# A helical minibinder for the regulator of nucleoside diphosphate kinase

The surface covered by this binder lies on the regulator of nucleoside diphosphate kinase from Burkholderiales. It runs from strands bearing charged side chains, across a proline-rich middle, to a largely nonpolar patch of loops and helices.

Target sequence: MATSPSSTRVLTELDHIRISNLLKQPGMAFADELESVIDAAELISSYEVPSQLVTMNSQVRIADGKTGEERTLTLCYPQEADPNTGHVSVLSPVGTSLLGLSEGQLARWATPNGSEASAKILKVVFQPEESGDYLR

The binder has 64 residues and meets this surface mainly with its second helix.

Starting binder sequence: SLIEEAEEALEKFLDAIESHIDFLEEAENDGSISEETVDFVADAHSHRIKWYRVQFENALAKLQ

Modelled complex:
């Protein structure tokens, strides 16, 4: 499970449209959790995005919920995913769990062995909307 | 052409699989990579593979 009922996700209208189009193609049943997230999300204008919100193409620093190990990753569309460079697809459980959360919130996702992992969002290091880049 | 699209999609799918295998081999040989990092990155690879598998399957369906 990539989301918590107590954590309302907030998406920009642009991110919502782009992700909706991505999910329309056949064979996307593996991304049902992401579809649920965007269907329930509150939408805001890209010009009104708080700087601490995780949007598409944001770079975030997270701390593992069990070990505290920190890592920095970029939340991206599947075509740009490169796990070796920290570019994590929004379609992955990790990426789905981060989208639309903010600094200080806890992301949770299912691991392949069926257990639950979690991470605390420490910092949105880069947000395209904060820098004025709405085309990423 | 539709055939070229399917061939390109297959190449990306195979590349995603190879990248995942290469990472697992690197992690096995490099003891400095934490178990947590290995799990994190491997999981991301498997979802990248799922994406490209779907793209390939959809490209094949267009040839019908």
């Amino acid at each position: 499970m990539a989301t918590s009922p107590s954590s309302t996700r907030v998406l920009t209208e642009l991110d919502h449209i782009r992700i909706s189009n991505l999910l329309k193609q056949p064979g996307m049943a593996f991304a049902d959790e992401l579809e649920s997230v965007i269907d329930a999300a509150e939408l805001i204008s890209s010009y009104e995005v708080p700087s601490q919100l995780v949007t598409m193409n944001s770079q975030v620093r997270i701390a593992d919920g069990k070990t505290g190990e920190e890592r920095t990753l970029t939340l991206c569309y599947p075509q740009e995913a490169d796990p070796n460079t920290g570019h994590v697809s929004v379609l992955s459980p990790v990426g789905t769990s981060l989208l639309g959360l903010s600094e200080g919130q806890l992301a949770r996702w299912a691991t392949p062995n069926g257990s639950e992992a979690s991470a605390k969002i420490l910092k949105v290091v880069f947000q395209p909307e904060e820098s004025g880049d709405y085309l990423r | 052409s539709l055939i070229e699209e399917a061939e390109e999609a297959l190449e990306k799918f195979l590349d995603a699989i190879e990248s995942h295998i290469d990472f697992l081999e690197e992690a096995e040989n490099d003891g400095s990579i934490s178990e947590e990092t290995v799990d994190f990155v491997a999981d991301a690879h498997s979802h990248r593979i799922k994406w490209y598998r779907v793209q390939f399957e959809n490209a094949l369906a267009k040839l019908q």

Every structure and binding outcome here is computed, not measured. Each round edits the best design so far and is ranked against it, and only improvements are carried forward.

## The middle of the interface

Round 1 tests His47Tyr, where the binder's histidine rests against the target's Ser92 and Pro93. The resulting design is predicted to bind more tightly than the start. Tyrosine keeps both contacts and also reaches the target's Phe30, so its larger ring probably bridges neighbouring patches. The edit is carried forward.

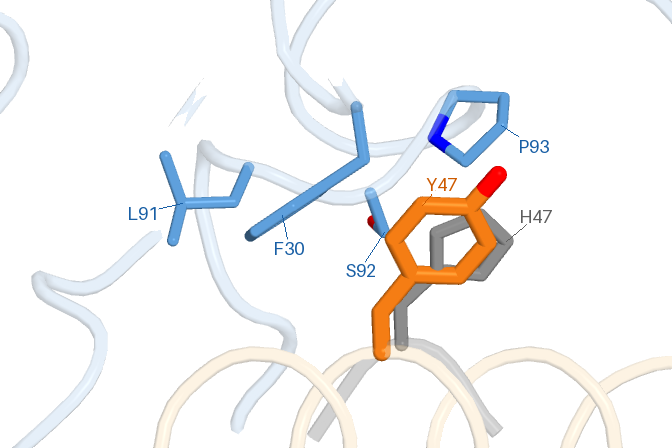
His47Tyr is shown with target Phe30, Leu91, Ser92 and Pro93, with the old side chain gray, the new one orange and the target's residues blue. Throughout, dashed lines are the polar contacts of just the one model drawn; the discussion ignores those that don't recur across predictions.

Round 2 combines Phe23Asp, at a first-helix position that grazes target Asn84, with Asp43Asn, where the aspartate lies against target Pro112. Swap these in and the modelled binder ends up weaker. Binder Asp23 hydrogen-bonds to Asn84 while binder His45 stops doing so, and the new asparagine only brushes target Pro93 and Pro112. Binder Val41 also leaves target Pro83, so the added bond may not repay what is lost.

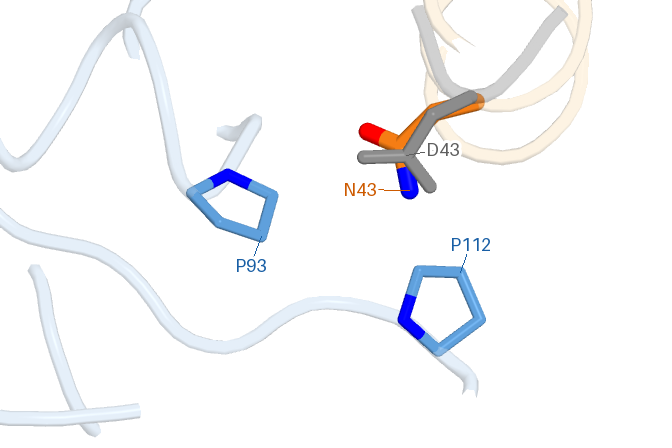
Asp43Asn is shown beside target Pro93 and Pro112.

## The charged edge

Round 3 makes Glu36Gln and Arg48Phe. The glutamate touches target Thr67 near the like-charged Glu69, and the arginine hydrogen-bonds to the backbone of target Ala81. For this variant, predicted binding strength shrinks. Glutamine makes only glancing contacts, while phenylalanine lies against target Ala81 and Pro83 but cannot supply the hydrogen bond. Those losses may outweigh any relief from charge repulsion.

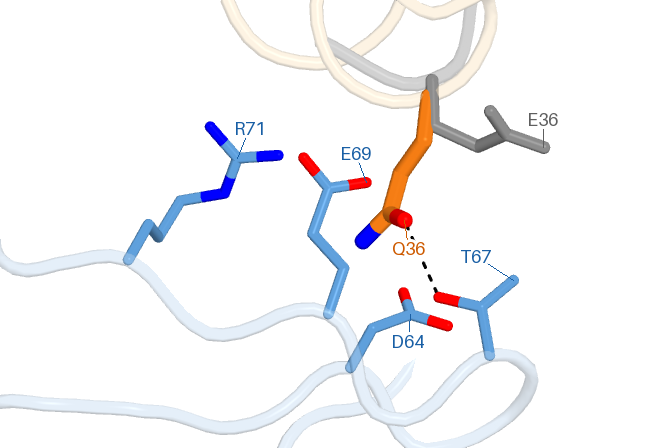
Glu36Gln is shown with target Asp64, Thr67, Glu69 and Arg71.

Round 4 makes Ser34Thr in a binder loop, where the serine just reaches target Glu69. As a result, computed affinity roughly holds. Threonine finds no lasting partner, and binder Val54 slips off target Phe30. The extra methyl group seems to offer nothing, and serine stays.

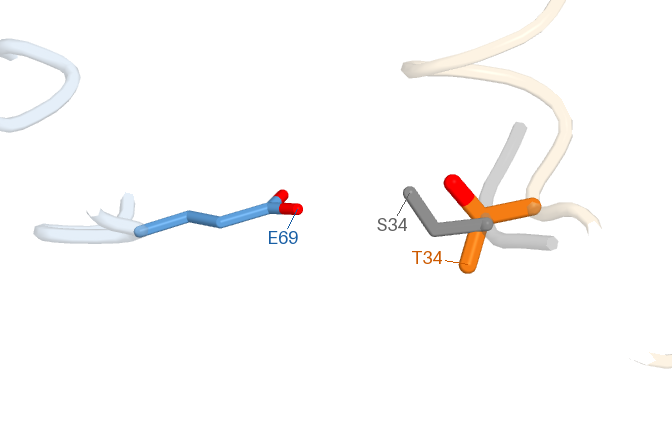
Ser34Thr is shown near target Glu69.

## The patch around the target's Leu22 and Met28

Round 5 pairs Val41Ser with Trp51Ile. The valine touches target Pro83, and the tryptophan nestles among target Leu22, Gln25, Met28, Pro78, Gln79 and Leu91. Per the model, the pair probably impairs recognition severely. No reliable bound arrangement emerges, so there are no new contacts to inspect. Both edits remove nonpolar surface, which is a plausible cause.

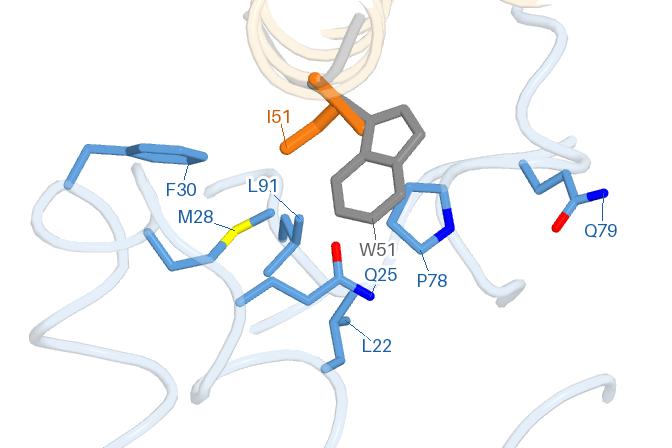
Trp51Ile is shown with target Leu22, Gln25, Met28, Phe30, Pro78, Gln79 and Leu91.

Round 6 tries Trp51Tyr in that same patch, along with Tyr47His at the ring spanning target Phe30, Ser92 and Pro93. The predicted outcome is a large loss of binding. Histidine gives up Phe30. Binder Tyr51 keeps target Pro78 and Leu91 and hydrogen-bonds to Gln79, but misses Leu22, Gln25 and Met28. Undoing round 1 probably explains some of the loss, and the share due to Trp51Tyr is not isolated.

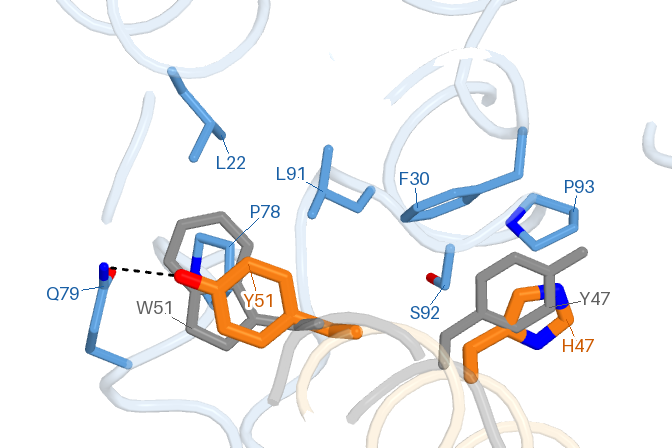
Trp51Tyr and Tyr47His are shown with target Leu22, Phe30, Pro78, Gln79, Leu91, Ser92 and Pro93.

## The target's Arg71 and nearby prolines

Round 7 evaluates Phe40Tyr and Asp43Glu. The phenylalanine lies on target Arg71, Leu73 and Val94, and the aspartate on target Pro112. The resulting design is expected to bind more tightly than the best so far. Tyrosine keeps the ring's contacts and adds a hydrogen bond to Arg71, while the longer glutamate also reaches target Pro93. Elsewhere, binder Glu36 meets target Asp64, and binder Tyr47 meets target Leu91. Either edit could be improving the fit, and both are carried forward.

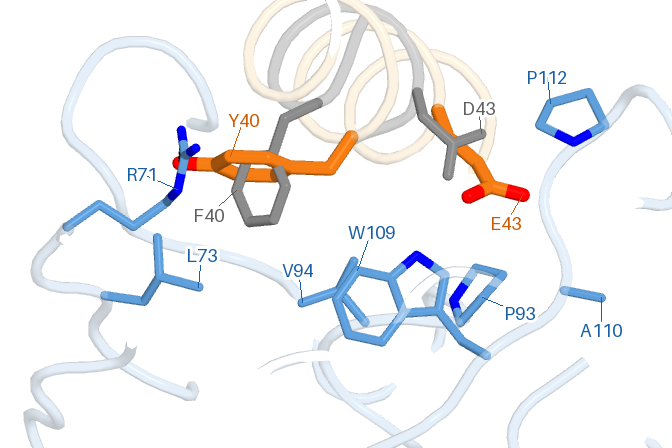
Phe40Tyr and Asp43Glu are shown with target Arg71, Leu73, Pro93, Val94, Trp109, Ala110 and Pro112.

Round 8 makes Tyr40Leu and Glu43Asp, replacing the tyrosine bonded to target Arg71 and the glutamate on target Pro93 and Pro112. With these swapped in, the modelled binder ends up stronger, and both edits are kept. Leucine touches only target Arg71 and Val94, and aspartate only Pro112. The contacts do not explain the gain, though leucine may simply sit more comfortably than a ring. The tyrosine's hydrogen bond appears dispensable.

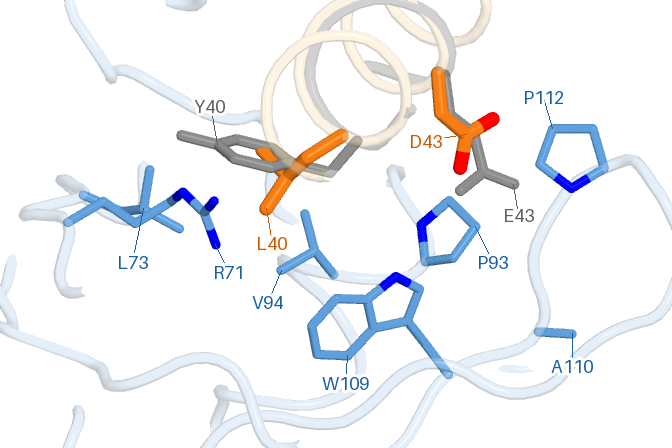
Tyr40Leu and Glu43Asp are shown with target Arg71, Leu73, Pro93, Val94, Trp109, Ala110 and Pro112.

Round 9 makes Val41Leu, where the valine rests on target Pro83. For this variant, predicted binding strength persists at about the same level. Leucine keeps that contact, while gains and losses elsewhere may cancel: binder Leu40 reaches target Trp109, for example, but binder His45 loses its bond to target Asn84. Valine stays.

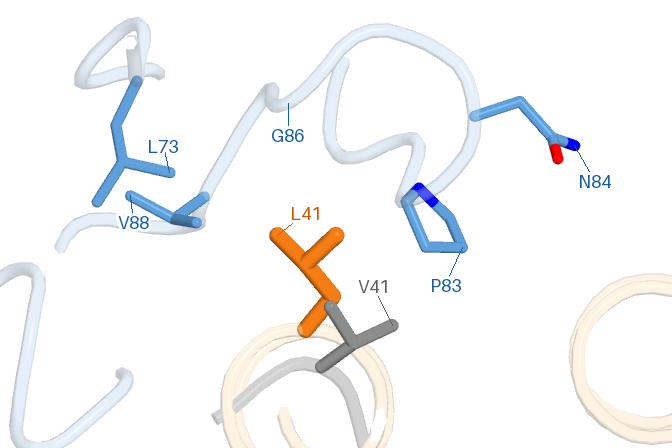
Val41Leu is shown with target Leu73, Pro83, Asn84, Gly86 and Val88.

## Around the target's Phe30

Round 10 combines His45Ile and Tyr47Ile. The histidine touches target Pro83 and hydrogen-bonds to Asn84, while the tyrosine covers target Phe30, Leu91, Ser92 and Pro93. As a result of the pair, computed affinity decreases sharply. Binder Ile45 has no stable partner, binder Ile47 misses Pro93, and hydrogen bonds to target Glu69 disappear. Isoleucine probably replaces neither the polar group nor the broad ring well, though the effects cannot be separated.

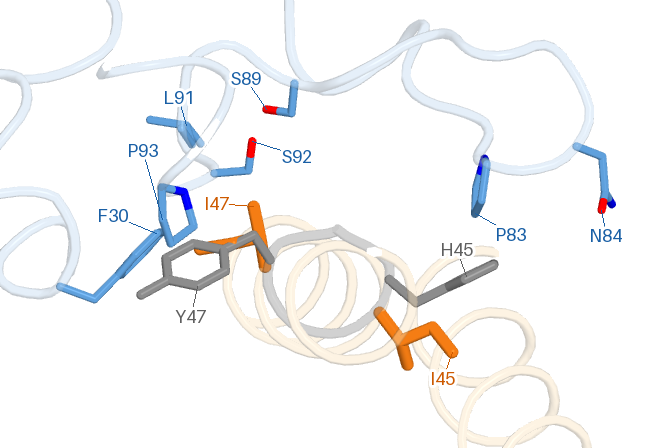
Tyr47Ile and His45Ile are shown with target Phe30, Pro83, Asn84, Ser89, Leu91, Ser92 and Pro93.

Round 11 makes Lys50Leu, where the lysine lies against target Phe30. Per the model, this probably impairs recognition greatly. Leucine still touches Phe30, and the contacts lost elsewhere also vanish harmlessly in round 9, so contacts explain little. Binder Glu36 does move near the like-charged target Asp64. Lysine's charge or flexibility may matter.

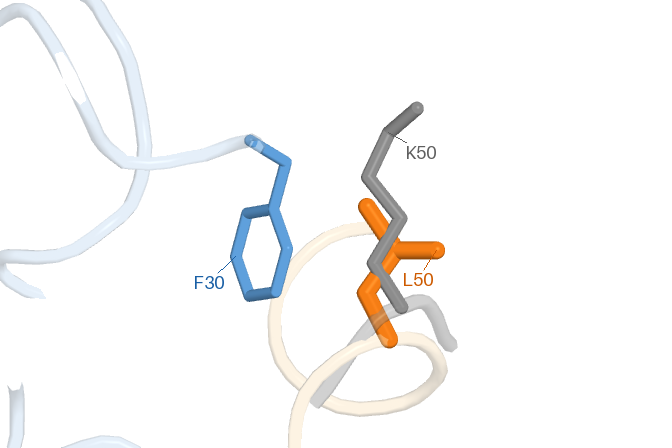
Lys50Leu is shown beside target Phe30.

Round 12 makes Tyr47Arg and Lys50Arg. Both old residues touch target Phe30, and the tyrosine also covers target Leu91, Ser92 and Pro93. The predicted outcome is a large loss of binding. The binder cannot be placed with confidence, so any explanation is tentative, but a charged side chain may be ill suited to the ring's largely nonpolar seat.

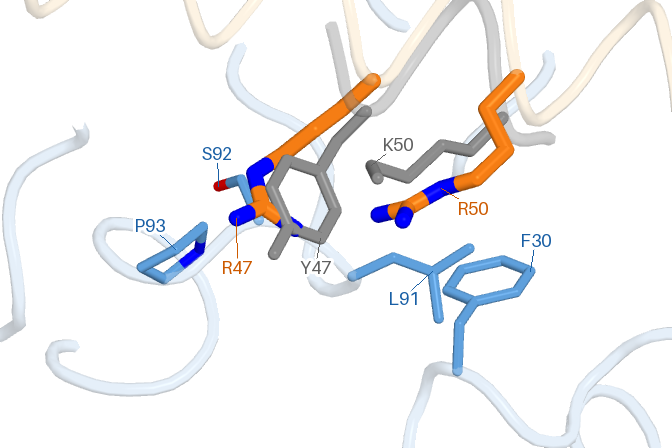
Tyr47Arg and Lys50Arg are shown with target Phe30, Leu91, Ser92 and Pro93.

## Along the binder's second helix

Round 13 tests Leu40Gly and Gln55Asn. The leucine contacts target Arg71 and Val94, and the glutamine hydrogen-bonds to target Gln25. The resulting design is predicted to bind far more loosely. Neither replacement holds a lasting contact. Both probably lack the reach, and glycine may also destabilize the helix.

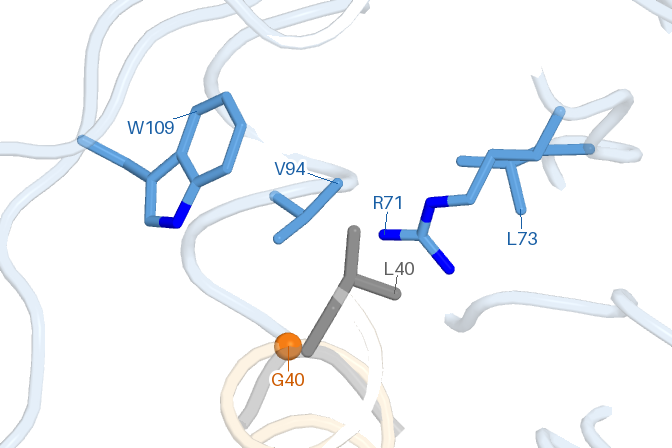
Leu40Gly is shown with target Arg71, Leu73, Val94 and Trp109.

Round 14 joins Asp43Glu with Trp51Tyr. The aspartate touches target Pro112, and the tryptophan touches target Leu22, Gln25, Met28, Pro78 and Leu91. Swap these in and the modelled binder ends up much like the best design so far, so neither is kept. Glutamate adds target Pro93, while tyrosine lies against target Pro78, Gln79 and Leu91 and hydrogen-bonds to Gln79. A smaller aromatic ring thus seems tolerable in a design that, unlike round 6, retains binder Tyr47.

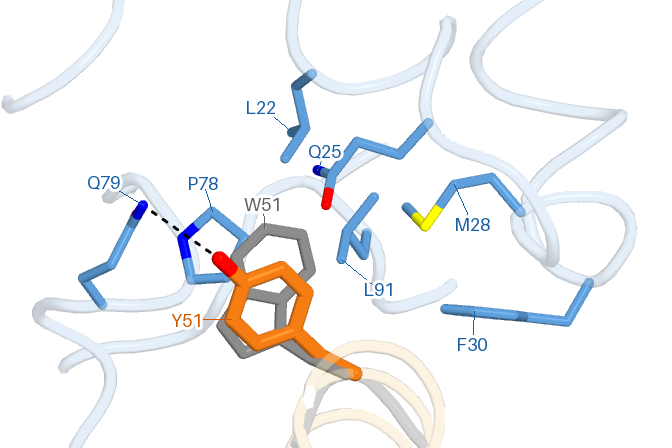
Trp51Tyr is shown with target Leu22, Gln25, Met28, Phe30, Pro78, Gln79 and Leu91.

Round 15 makes Tyr47Leu alone, replacing the ring over target Phe30, Leu91, Ser92 and Pro93. For this variant, predicted binding strength shrinks greatly. Leucine misses Pro93, and binder Ser34 and Thr37 lose their hydrogen bonds to target Glu69, just as in round 10. Nonpolar character alone appears insufficient, and the ring may help seat the whole helix.

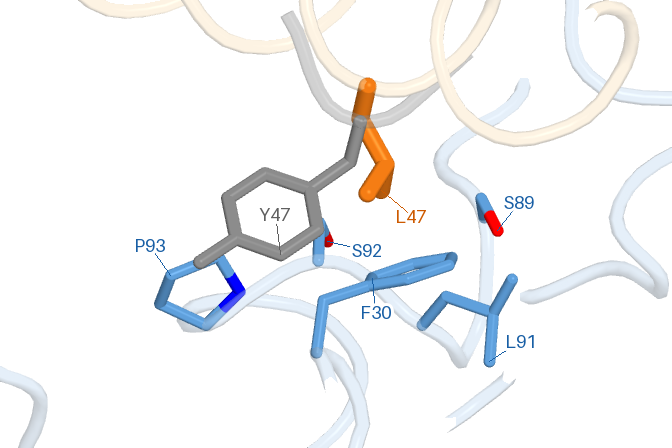
Tyr47Leu is shown with target Phe30, Ser89, Leu91, Ser92 and Pro93.

Round 16 combines Val41Ile, at the contact with target Pro83, and Trp51Tyr, in the patch around target Leu22 and Met28. As a result, computed affinity roughly holds, and neither edit is adopted. Isoleucine keeps Pro83, and tyrosine touches target Pro78, Gln79 and Leu91, this time without a hydrogen bond. That suggests the ring matters more than its hydroxyl.

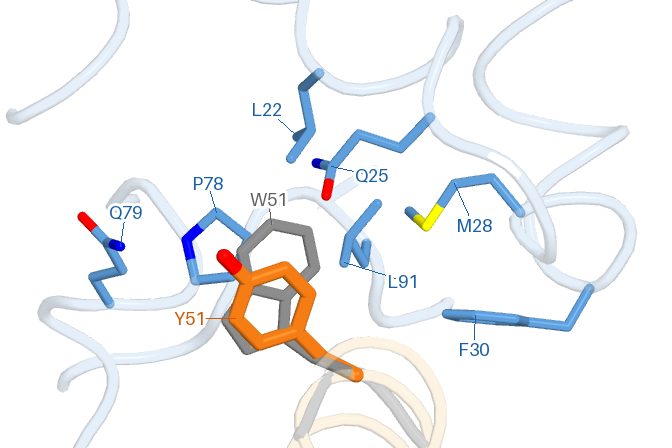
Trp51Tyr is shown among target Leu22, Gln25, Met28, Phe30, Pro78, Gln79 and Leu91.

## The polar contacts at the margins

Round 17 makes Phe23Gly and Arg48Pro. The phenylalanine grazes target Asn84, and the arginine bonds to the backbone of target Ala81. Per the model, the pair probably impairs recognition severely. Glycine has no stable contact, and proline only skims target Ala81 and Pro83. Both residues tend to disrupt helices, which may compound the missing hydrogen bond.

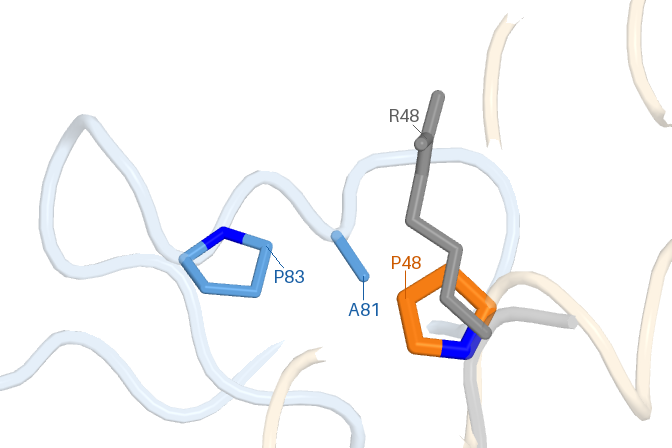
Arg48Pro is shown beside target Ala81 and Pro83.

Round 18 pairs Thr37Asn with Lys50Leu. The threonine hydrogen-bonds to target Glu69 and Arg71, and the lysine rests on target Phe30. The predicted outcome is a large loss of binding. Asparagine keeps only the bond to Arg71, and leucine still touches Phe30. Since Lys50Leu alone is very costly in round 11, it could account for this result without Thr37Asn.

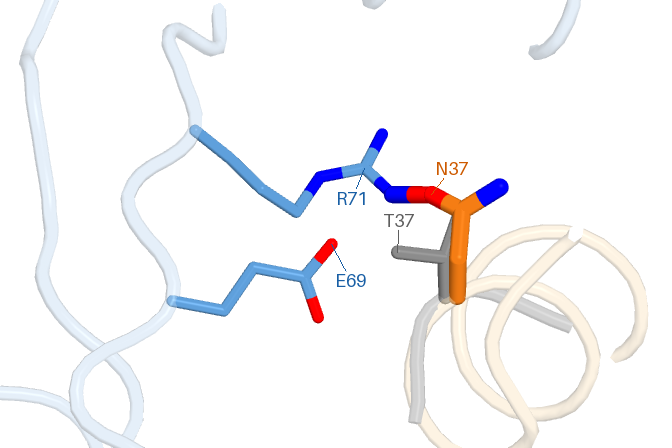
Thr37Asn is shown with target Glu69 and Arg71.

Round 19 evaluates Phe23Glu and Glu36Gln. The phenylalanine brushes target Asn84, and the old glutamate touches target Thr67 near Glu69. The resulting design is expected to bind far more loosely. Binder Glu23 finds no steady partner, binder Gln36 only skims the charged edge, and binder His45 loses its bond to target Asn84. As in round 3, removing the like charge fails to rescue a paired edit, but its own effect remains unknown.

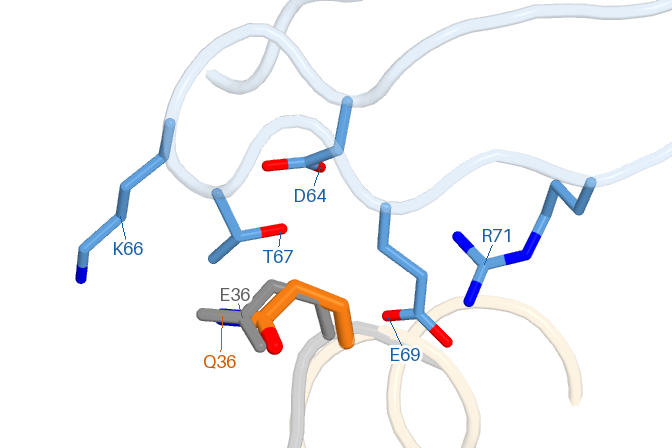
Glu36Gln is shown with target Asp64, Lys66, Thr67, Glu69 and Arg71.

## The whole interface

The best design overall comes from round 8. It differs from the start by His47Tyr and Phe40Leu, has a confidently modelled interface, and is predicted to bind far better.

Final binder sequence: SLIEEAEEALEKFLDAIESHIDFLEEAENDGSISEETVDLVADAHSYRIKWYRVQFENALAKLQ

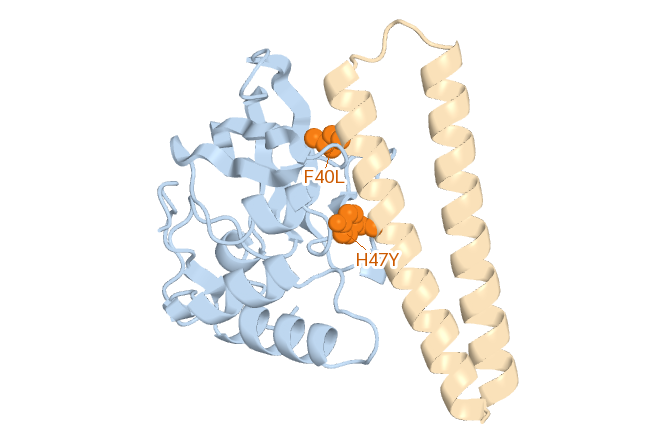
The final complex is shown with the target pale blue, the binder pale orange, and the changed binder side chains, Leu40 and Tyr47, as orange spheres.

The predictions favor a helix with tyrosine at binder position 47, spanning the target's Phe30 and Pro93. They favor leucine at position 40 against target Arg71 and Val94, and lysine at 50 beside target Phe30. Binder position 51 appears to need an aromatic ring, either tryptophan or, when Tyr47 is present, tyrosine. Valine, leucine and isoleucine all seem acceptable at 41, as does either acidic residue at 43.

The predictions also favor keeping the hydrogen bonds from binder Thr37, His45, Arg48 and Gln55, and leaving binder Phe23 and Glu36 alone, although that evidence comes only from paired edits. They argue most directly against leucine at 47 or 50. More tentatively, they warn against isoleucine at 47 or 51, paired arginines at 47 and 50, and glycine or proline within the helices.